A binder for this site on a CdiI immunity protein domain-containing protein from Gammaproteobacteria has a mixed chemical problem to solve. The target's helices place acidic and basic side chains beside greasy ones, while a neighboring loop presents both aromatic rings and backbone groups that can hydrogen-bond. Covering the oily surface means displacing water from polar atoms, which may then need new partners.

The target sequence is: MVKKVDTMSPMKISIGSIFAAYYGFGFEAYPKASRERLEELVGSENLRDSEKLIEEVVSELGQLRPDWSTQSLESVGDWVKVQMLATRPTLDGLSLDTLAWVFTWSNR

The starting design, a 72-residue minibinder, is: KERRLGNLRFARRQLVRYVGPELAARVNAFFDRIMRIVEESDLPEEEFWEIYERAYEEELGPALLRAFRAAQ

Modelled complex:
């Protein structure tokens, strides 16, 4: 039987909400990973799948190598969104904005 | 320094995309003040970011939390 997780999946929960909740975009002054915030959003039954998604996307984020010699931090932030969208076309605007925020904070 | 200012400008820009005009004005004013501290002082990185975090939590945190939950 195919898993009926569409009713238990975060269908009403956008992918951007997952990243924003996990890192605290809008809430926190800087990215602070929180399993508790993520679990509150997606529920205990969806936590593992959500964490797996975050791990995969963040691994891809961590592989990006901008040319810091020719770009400002802001320009790199915009470039990061372009690269991540090209890799994962299903990322929404909130996901991209959150991931770029995480990346630029990590490189402050 | 330039990296610090760049980070603050980017964070502000990302954040204002998700709030209404009144809250956006508060966010802009907050970040303008923080960036002035960067320009006018020579604080160590750790001390500066601690001031930033405390000010953010005090001045923006509650309003932003409400705004983001409403947009959910």
């Amino acid at each position: 039987m195919v898993k009926k997780v569409d009713t238990m999946s975060p269908m009403k929960i956008s992918i951007g909400s997952i990243f924003a909740a996990y890192y605290g975009f809008g809430f926190e002054a800087y990215p602070k990973a929180s399993r508790e915030r993520l679990e509150e959003l997606v529920g205990s039954e969806n936590l593992r799948d959500s964490e797996k998604l975050i791990e995969e996307v963040v691994s891809e984020l961590g592989q990006l190598r901008p040319d810091w010699s020719t770009q400002s931090l802001e320009s790199v932030g915009d470039w990061v969104k372009v690269q991540m969208l090209a890799t994962r076309p299903t990322l929404d605007g909130l996901s991209l904005d959150t991931l770029a925020w995480v990346f630029t904070w990590s490189n402050r | 320094k330039e990296r610090r200012l760049g980070n603050l400008r980017f964070a502000r820009r990302q954040l204002v995309r998700y709030v209404g005009p009144e809250l956006a004005a508060r966010v802009n004013a907050f970040f303008d003040r923080i960036m002035r501290i960067v320009e006018e002082s020579d604080l160590p990185e750790e001390e500066f970011w601690e001031i930033y975090e405390r000010a953010y939590e005090e001045e923006l945190g509650p309003a932003l939390l409400r705004a983001f939950r409403a947009a959910q």

Its first and third helices face the target. All structures here are modeled, and every statement about binding is a prediction drawn from those models rather than a measurement. Each variant makes one edit to the parent sequence, meaning the best design so far.

## Variant 1: Y52A

Binder Y52, in the third helix, rests against target A29 and hydrogen-bonds to its backbone. Replacing it with alanine leaves computed binding about level, and the parent stays. A52 only grazes A29, while binder W49 picks up target Y30. The tyrosine seems to offer little net benefit.

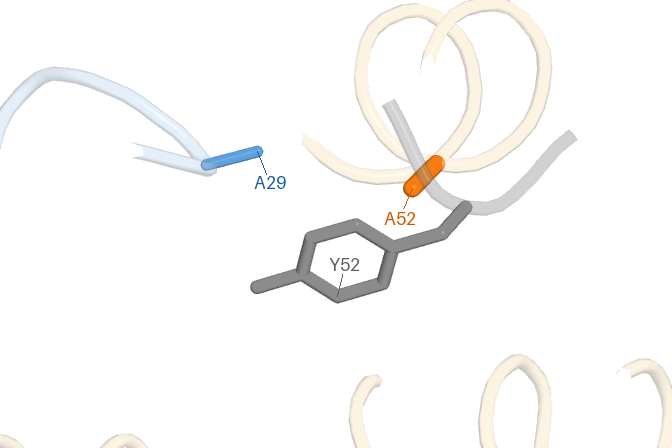
Y52A beside target A29, with the old side chain in gray, the new one in orange and target residues in blue. Throughout, dashed lines are the polar contacts of just the one model drawn; the text follows the consensus of the predictions, so the two can differ.

## Variant 2: Y56L

One turn along, binder Y56 lies against target loop residues E28 and A29. Leucine here is expected to hurt badly and is not adopted. The variant cannot be placed confidently on the target, so any explanation is tentative, but a purely greasy side chain may suit this partly polar loop poorly.

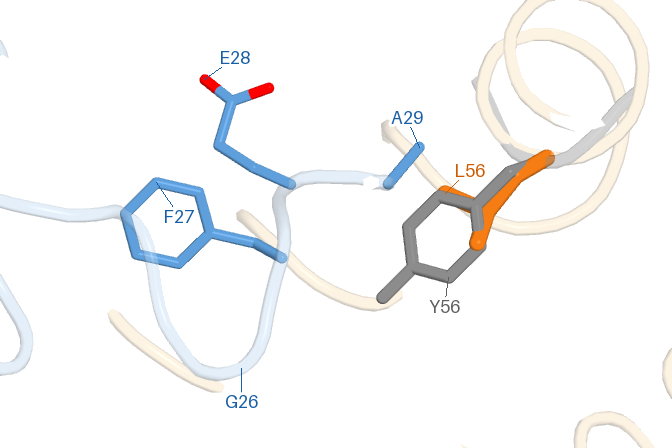
Y56L with target G26, F27, E28 and A29.

## Variant 3: Q14R

In the first helix, binder Q14 contacts target F25 and D97 and hydrogen-bonds to both K81 and D97. The predicted effect of arginine is negative, so glutamine remains. R14 forms salt bridges with target D78 and D97 but also comes close to the positive K81. A neutral amide probably fits between opposite charges more comfortably.

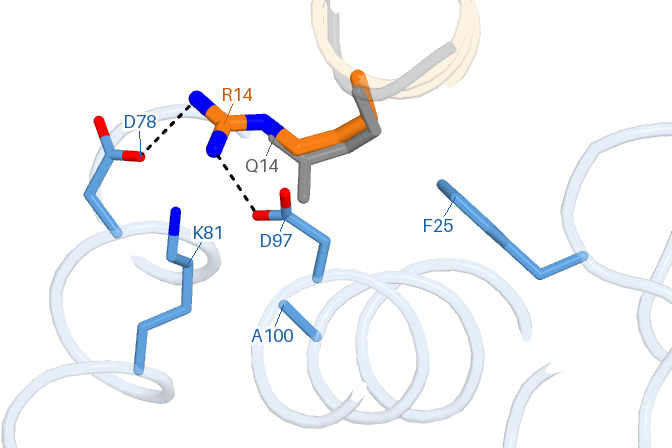
Q14R with target F25, D78, K81, D97 and A100.

## Variant 4: F10T

The ring of binder F10 covers target E74, G77, A100 and T104. With threonine, computed binding goes down steeply, and the edit is dropped. T10 does little more than brush E74. Small residues such as glycine and alanine leave room on a helix surface, which threonine is probably too short to fill.

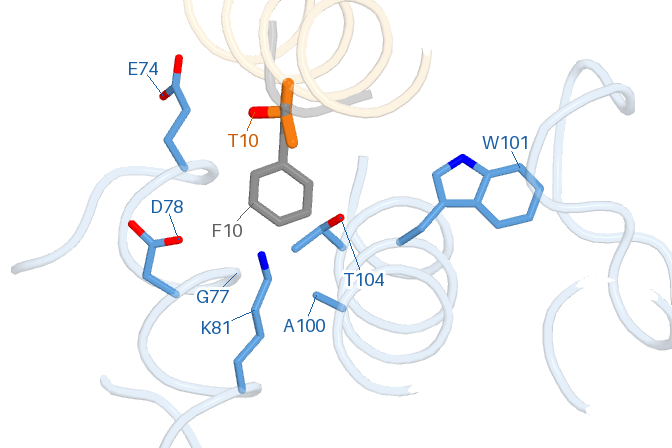
F10T with target E74, G77, A100, T104 and their neighbors.

## Variant 5: R3S

Near the binder's N-terminus, R3 leans on target W68, L73 and R108 and hydrogen-bonds to the backbone of N107. Serine is expected to make little difference, and the parent is retained. S3 makes only glancing contact with L73 and R108, suggesting that arginine's interactions here add little overall.

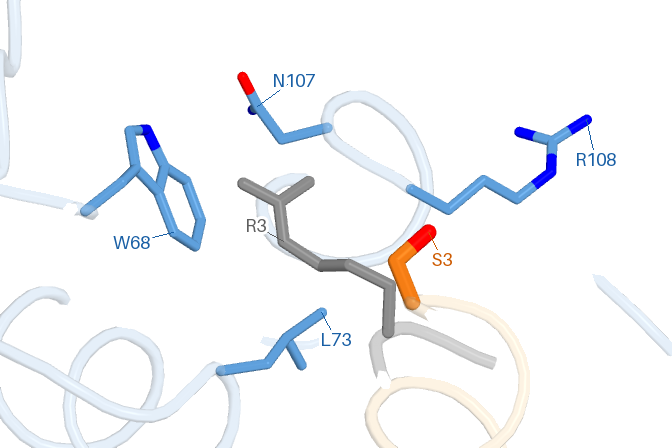
R3S with target W68, L73, N107 and R108.

## Variant 6: R3W

The same binder arginine, lying against target W68, L73 and R108, now becomes tryptophan. This variant is expected to be a weaker binder and is set aside. W3 still contacts W68 and L73, but binder N7 loses its hold on target T104 and R108. Since serine is tolerated, the likelier problem is a bulky ring disturbing its neighbors.

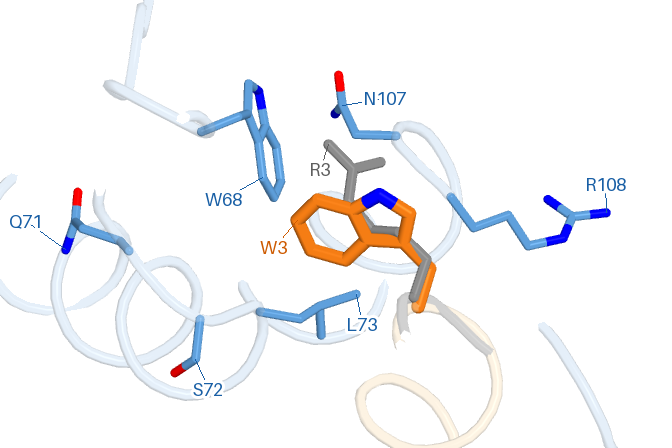
R3W with target W68, L73, N107, R108 and nearby residues.

## Variant 7: F10R

Arginine replaces binder F10 over target E74, G77, A100 and T104. The edit is expected to hurt, and phenylalanine stays. R10 keeps most of that footprint, adding a hydrogen bond to the E74 backbone and a salt bridge with D78, but it misses A100. Together with the threonine result, this suggests that length helps but a broad nonpolar face fits better.

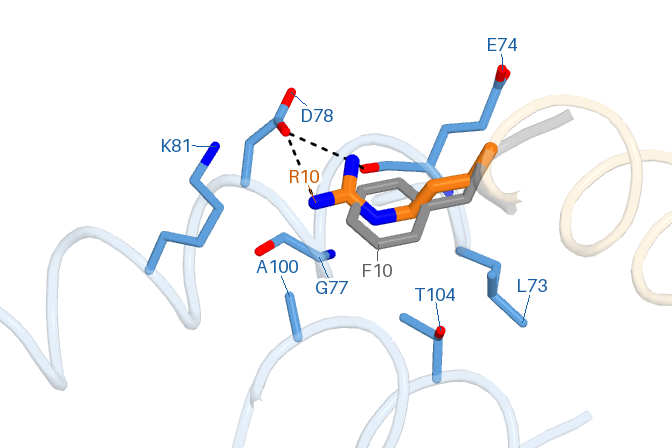
F10R with target E74, G77, D78, A100 and T104 among the surrounding residues.

## Variant 8: Y52F

This edit removes just the hydroxyl from binder Y52, which touches target A29 and bonds to its backbone. Computed binding goes up, and Y52F enters the parent sequence. F52 keeps the contact with A29 without the hydrogen bond. The hydroxyl may cost more to pull from water than its bond repays; alanine, shedding the useful ring as well, would then break even.

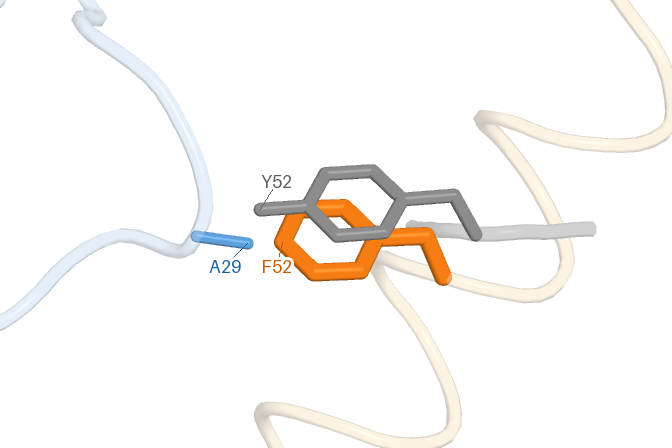
Y52F beside target A29.

## Variant 9: Y56F

The same hydroxyl removal is applied to binder Y56, next to target E28 and A29. The predicted effect is strongly negative, so tyrosine is kept. As with leucine, no reliable binding arrangement emerges. A ring alone appears insufficient, which points to a role for the polar group, although the contacts so far do not establish what it is.

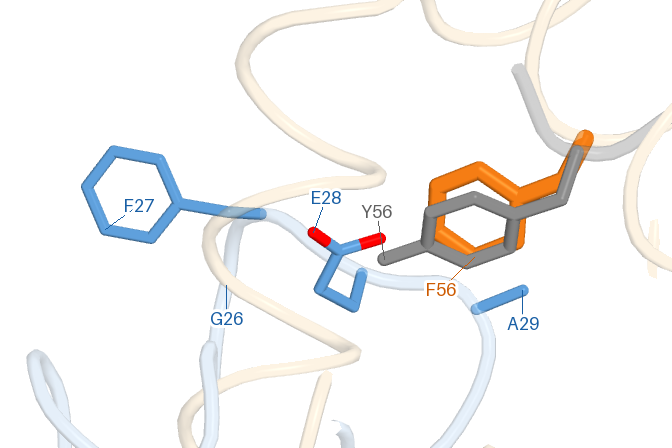
Y56F laid onto the earlier design's pose, with target G26, F27, E28 and A29.

## Variant 10: R17Y

Binder R17, in the first helix, forms a salt bridge with target D97. Tyrosine is expected to weaken binding and is not carried forward. Y17 finds no lasting partner, and neighboring binder Y18 loses its hydrogen bond to D97. The charge pair probably helps organize the contacts around this aspartate.

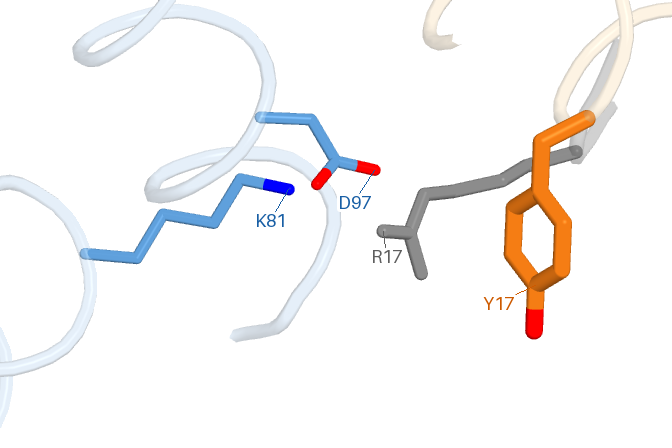
R17Y with target K81 and D97.

## Variant 11: Y18V

Binder Y18 sits against target F25, L94 and D97 and hydrogen-bonds to D97. With valine, the design is expected to be a much weaker binder, so the parent stands. The binder shifts on the target, leaving V18 just skimming G26 and F27. Tyrosine likely anchors the helix, though this edit cannot separate the roles of ring and hydroxyl.

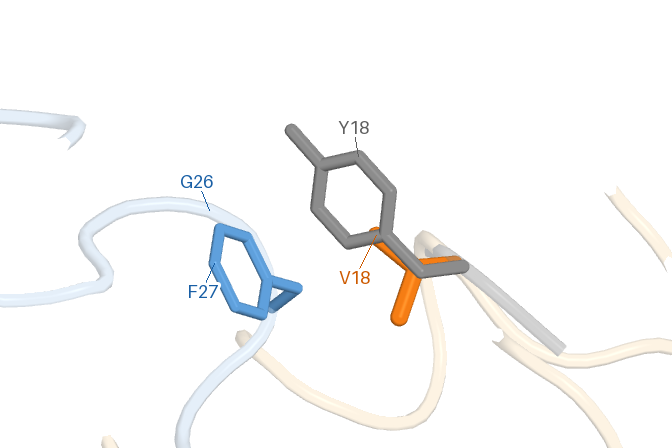
Y18V with target G26 and F27, the old binder laid onto the new pose.

## Variant 12: N7M

Binder N7, in the first helix, touches target R108 and hydrogen-bonds to the backbone of T104. Methionine has an essentially neutral predicted effect, and asparagine remains. M7 spreads across target L73, T104, W105 and R108. The wider nonpolar contact may simply offset the lost hydrogen bond.

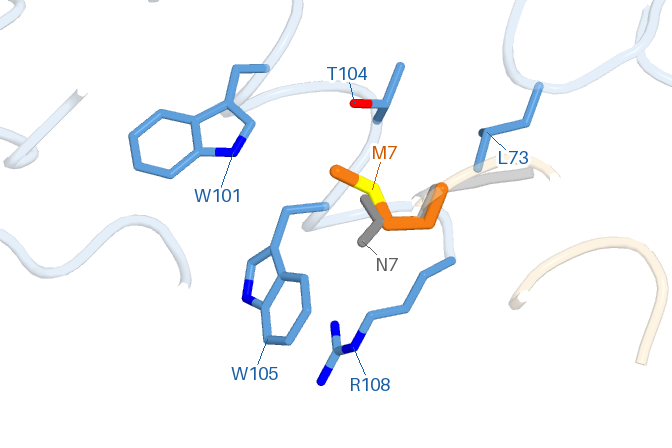
N7M with target L73, W101, T104, W105 and R108.

## Variant 13: L64A

In the parent's third helix, L64 makes only slight contact with target G26. With alanine, computed binding falls sharply, and the edit is discarded. The modeled complex becomes too uncertain to interpret. So small a contact does not explain the loss; leucine may support the binder's own fold or position its neighbors.

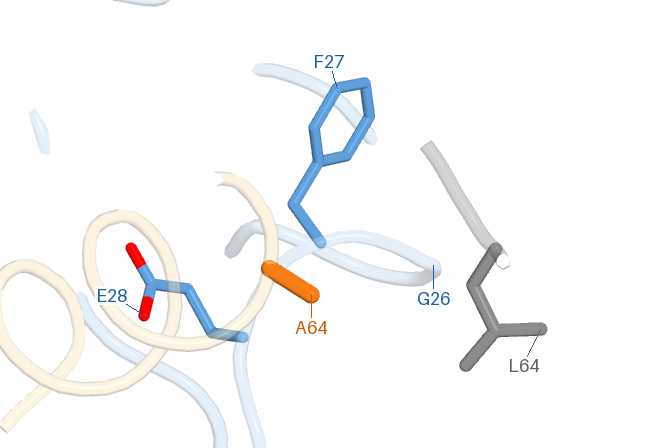
L64A laid onto the earlier design's pose, with target G26, F27 and E28.

## Variant 14: A11R

Binder A11, in the first helix, scarcely reaches target W101. Arginine is expected to help, and it joins F52 in the parent sequence. R11 lies against W101 and hydrogen-bonds to the backbone of target E28, although binder Q14 gives up hydrogen bonds to K81 and D97. The long side chain probably fills unused space while its tip supplies a donor to the loop.

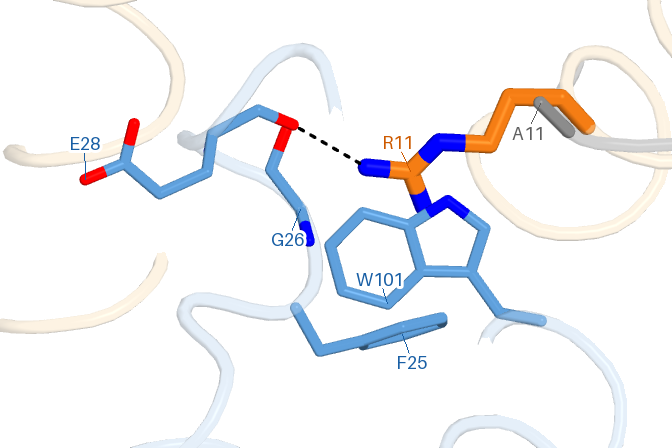
A11R with target F25, G26, E28 and W101.

## Variant 15: F68W

Near the end of the binder's third helix, F68 now rests on target F25 and G26. The predicted effect of tryptophan is positive, and this edit is carried forward too. Binder W68 reaches target A20, G26, F27 and L94, and the larger ring likely covers this nonpolar patch more fully. Binder R11 and Y56 also gain hydrogen bonds to the loop backbone, while binder E53 loses its salt bridge with target K32.

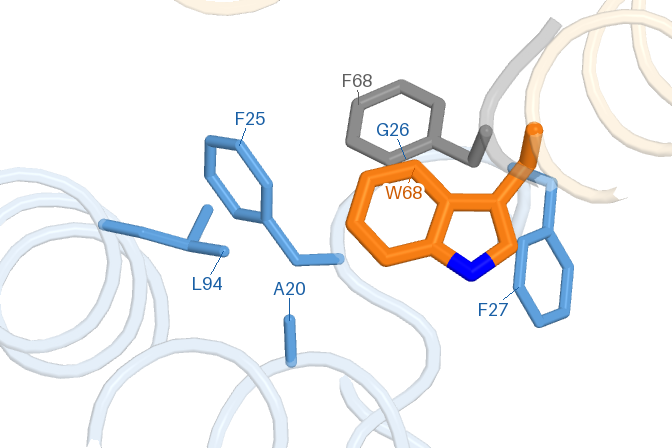
Binder F68W with target A20, F25, G26, F27 and L94.

## Variant 16: Y56H

Binder Y56 now contacts target F27, E28 and A29 and hydrogen-bonds to the backbones of F27 and E28. Histidine leaves computed binding roughly unchanged, so the parent keeps tyrosine. H56 touches only A29, and the contacts do not explain this tolerance. A polar ring may offer something leucine and phenylalanine lack, but those were tried in earlier parents, and R11 and the new tryptophan could be cushioning this change.

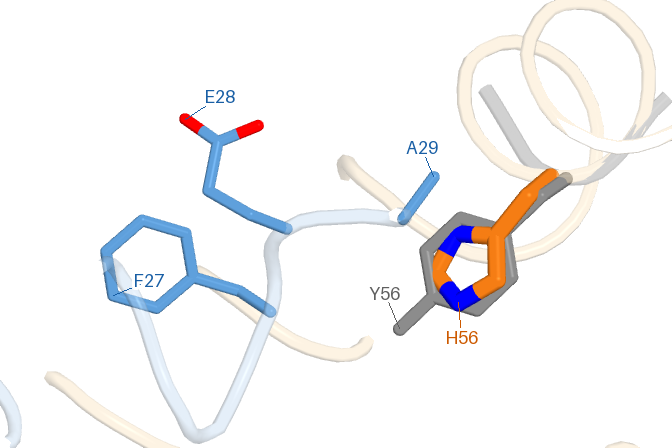
Y56H with target F27, E28 and A29.

## The resulting design

The best design combines Y52F, A11R and F68W. It has a confidently modeled interface and is expected to bind far more strongly than the starting design.

Its sequence is: KERRLGNLRFRRRQLVRYVGPELAARVNAFFDRIMRIVEESDLPEEEFWEIFERAYEEELGPALLRAWRAAQ

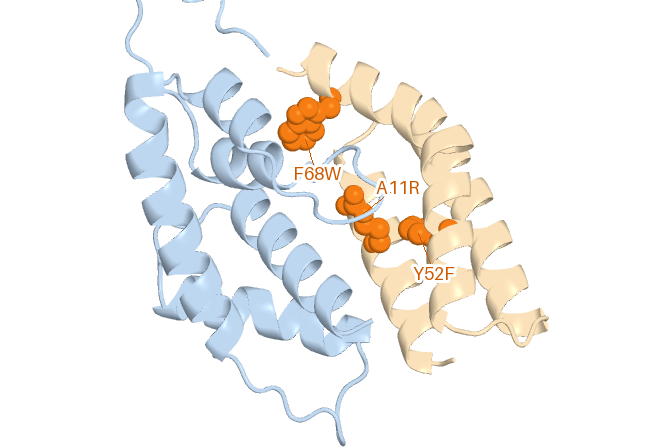
The final complex, with the target in pale blue, the binder in pale orange and the side chains that differ from the start as orange spheres.

On the binder's first helix, the predictions favor a broad nonpolar ring at position 10 over target G77 and A100, and tyrosine at 18 against target F25, L94 and D97. They prefer arginine at 11, reaching target W101 and the loop backbone, neutral glutamine at 14, and arginine at 17 to pair with target D97. Binder positions 3 and 7 allow more latitude.

On the third helix, they favor phenylalanine at 52 against target A29, a polar ring at 56, leucine at 64, and tryptophan at 68 across target A20, F27 and L94. They disfavor shrinking binder positions 10, 18 or 64, a purely nonpolar side chain at 56, a bulky ring at 3, and arginine at 10 or 14, even where it adds salt bridges.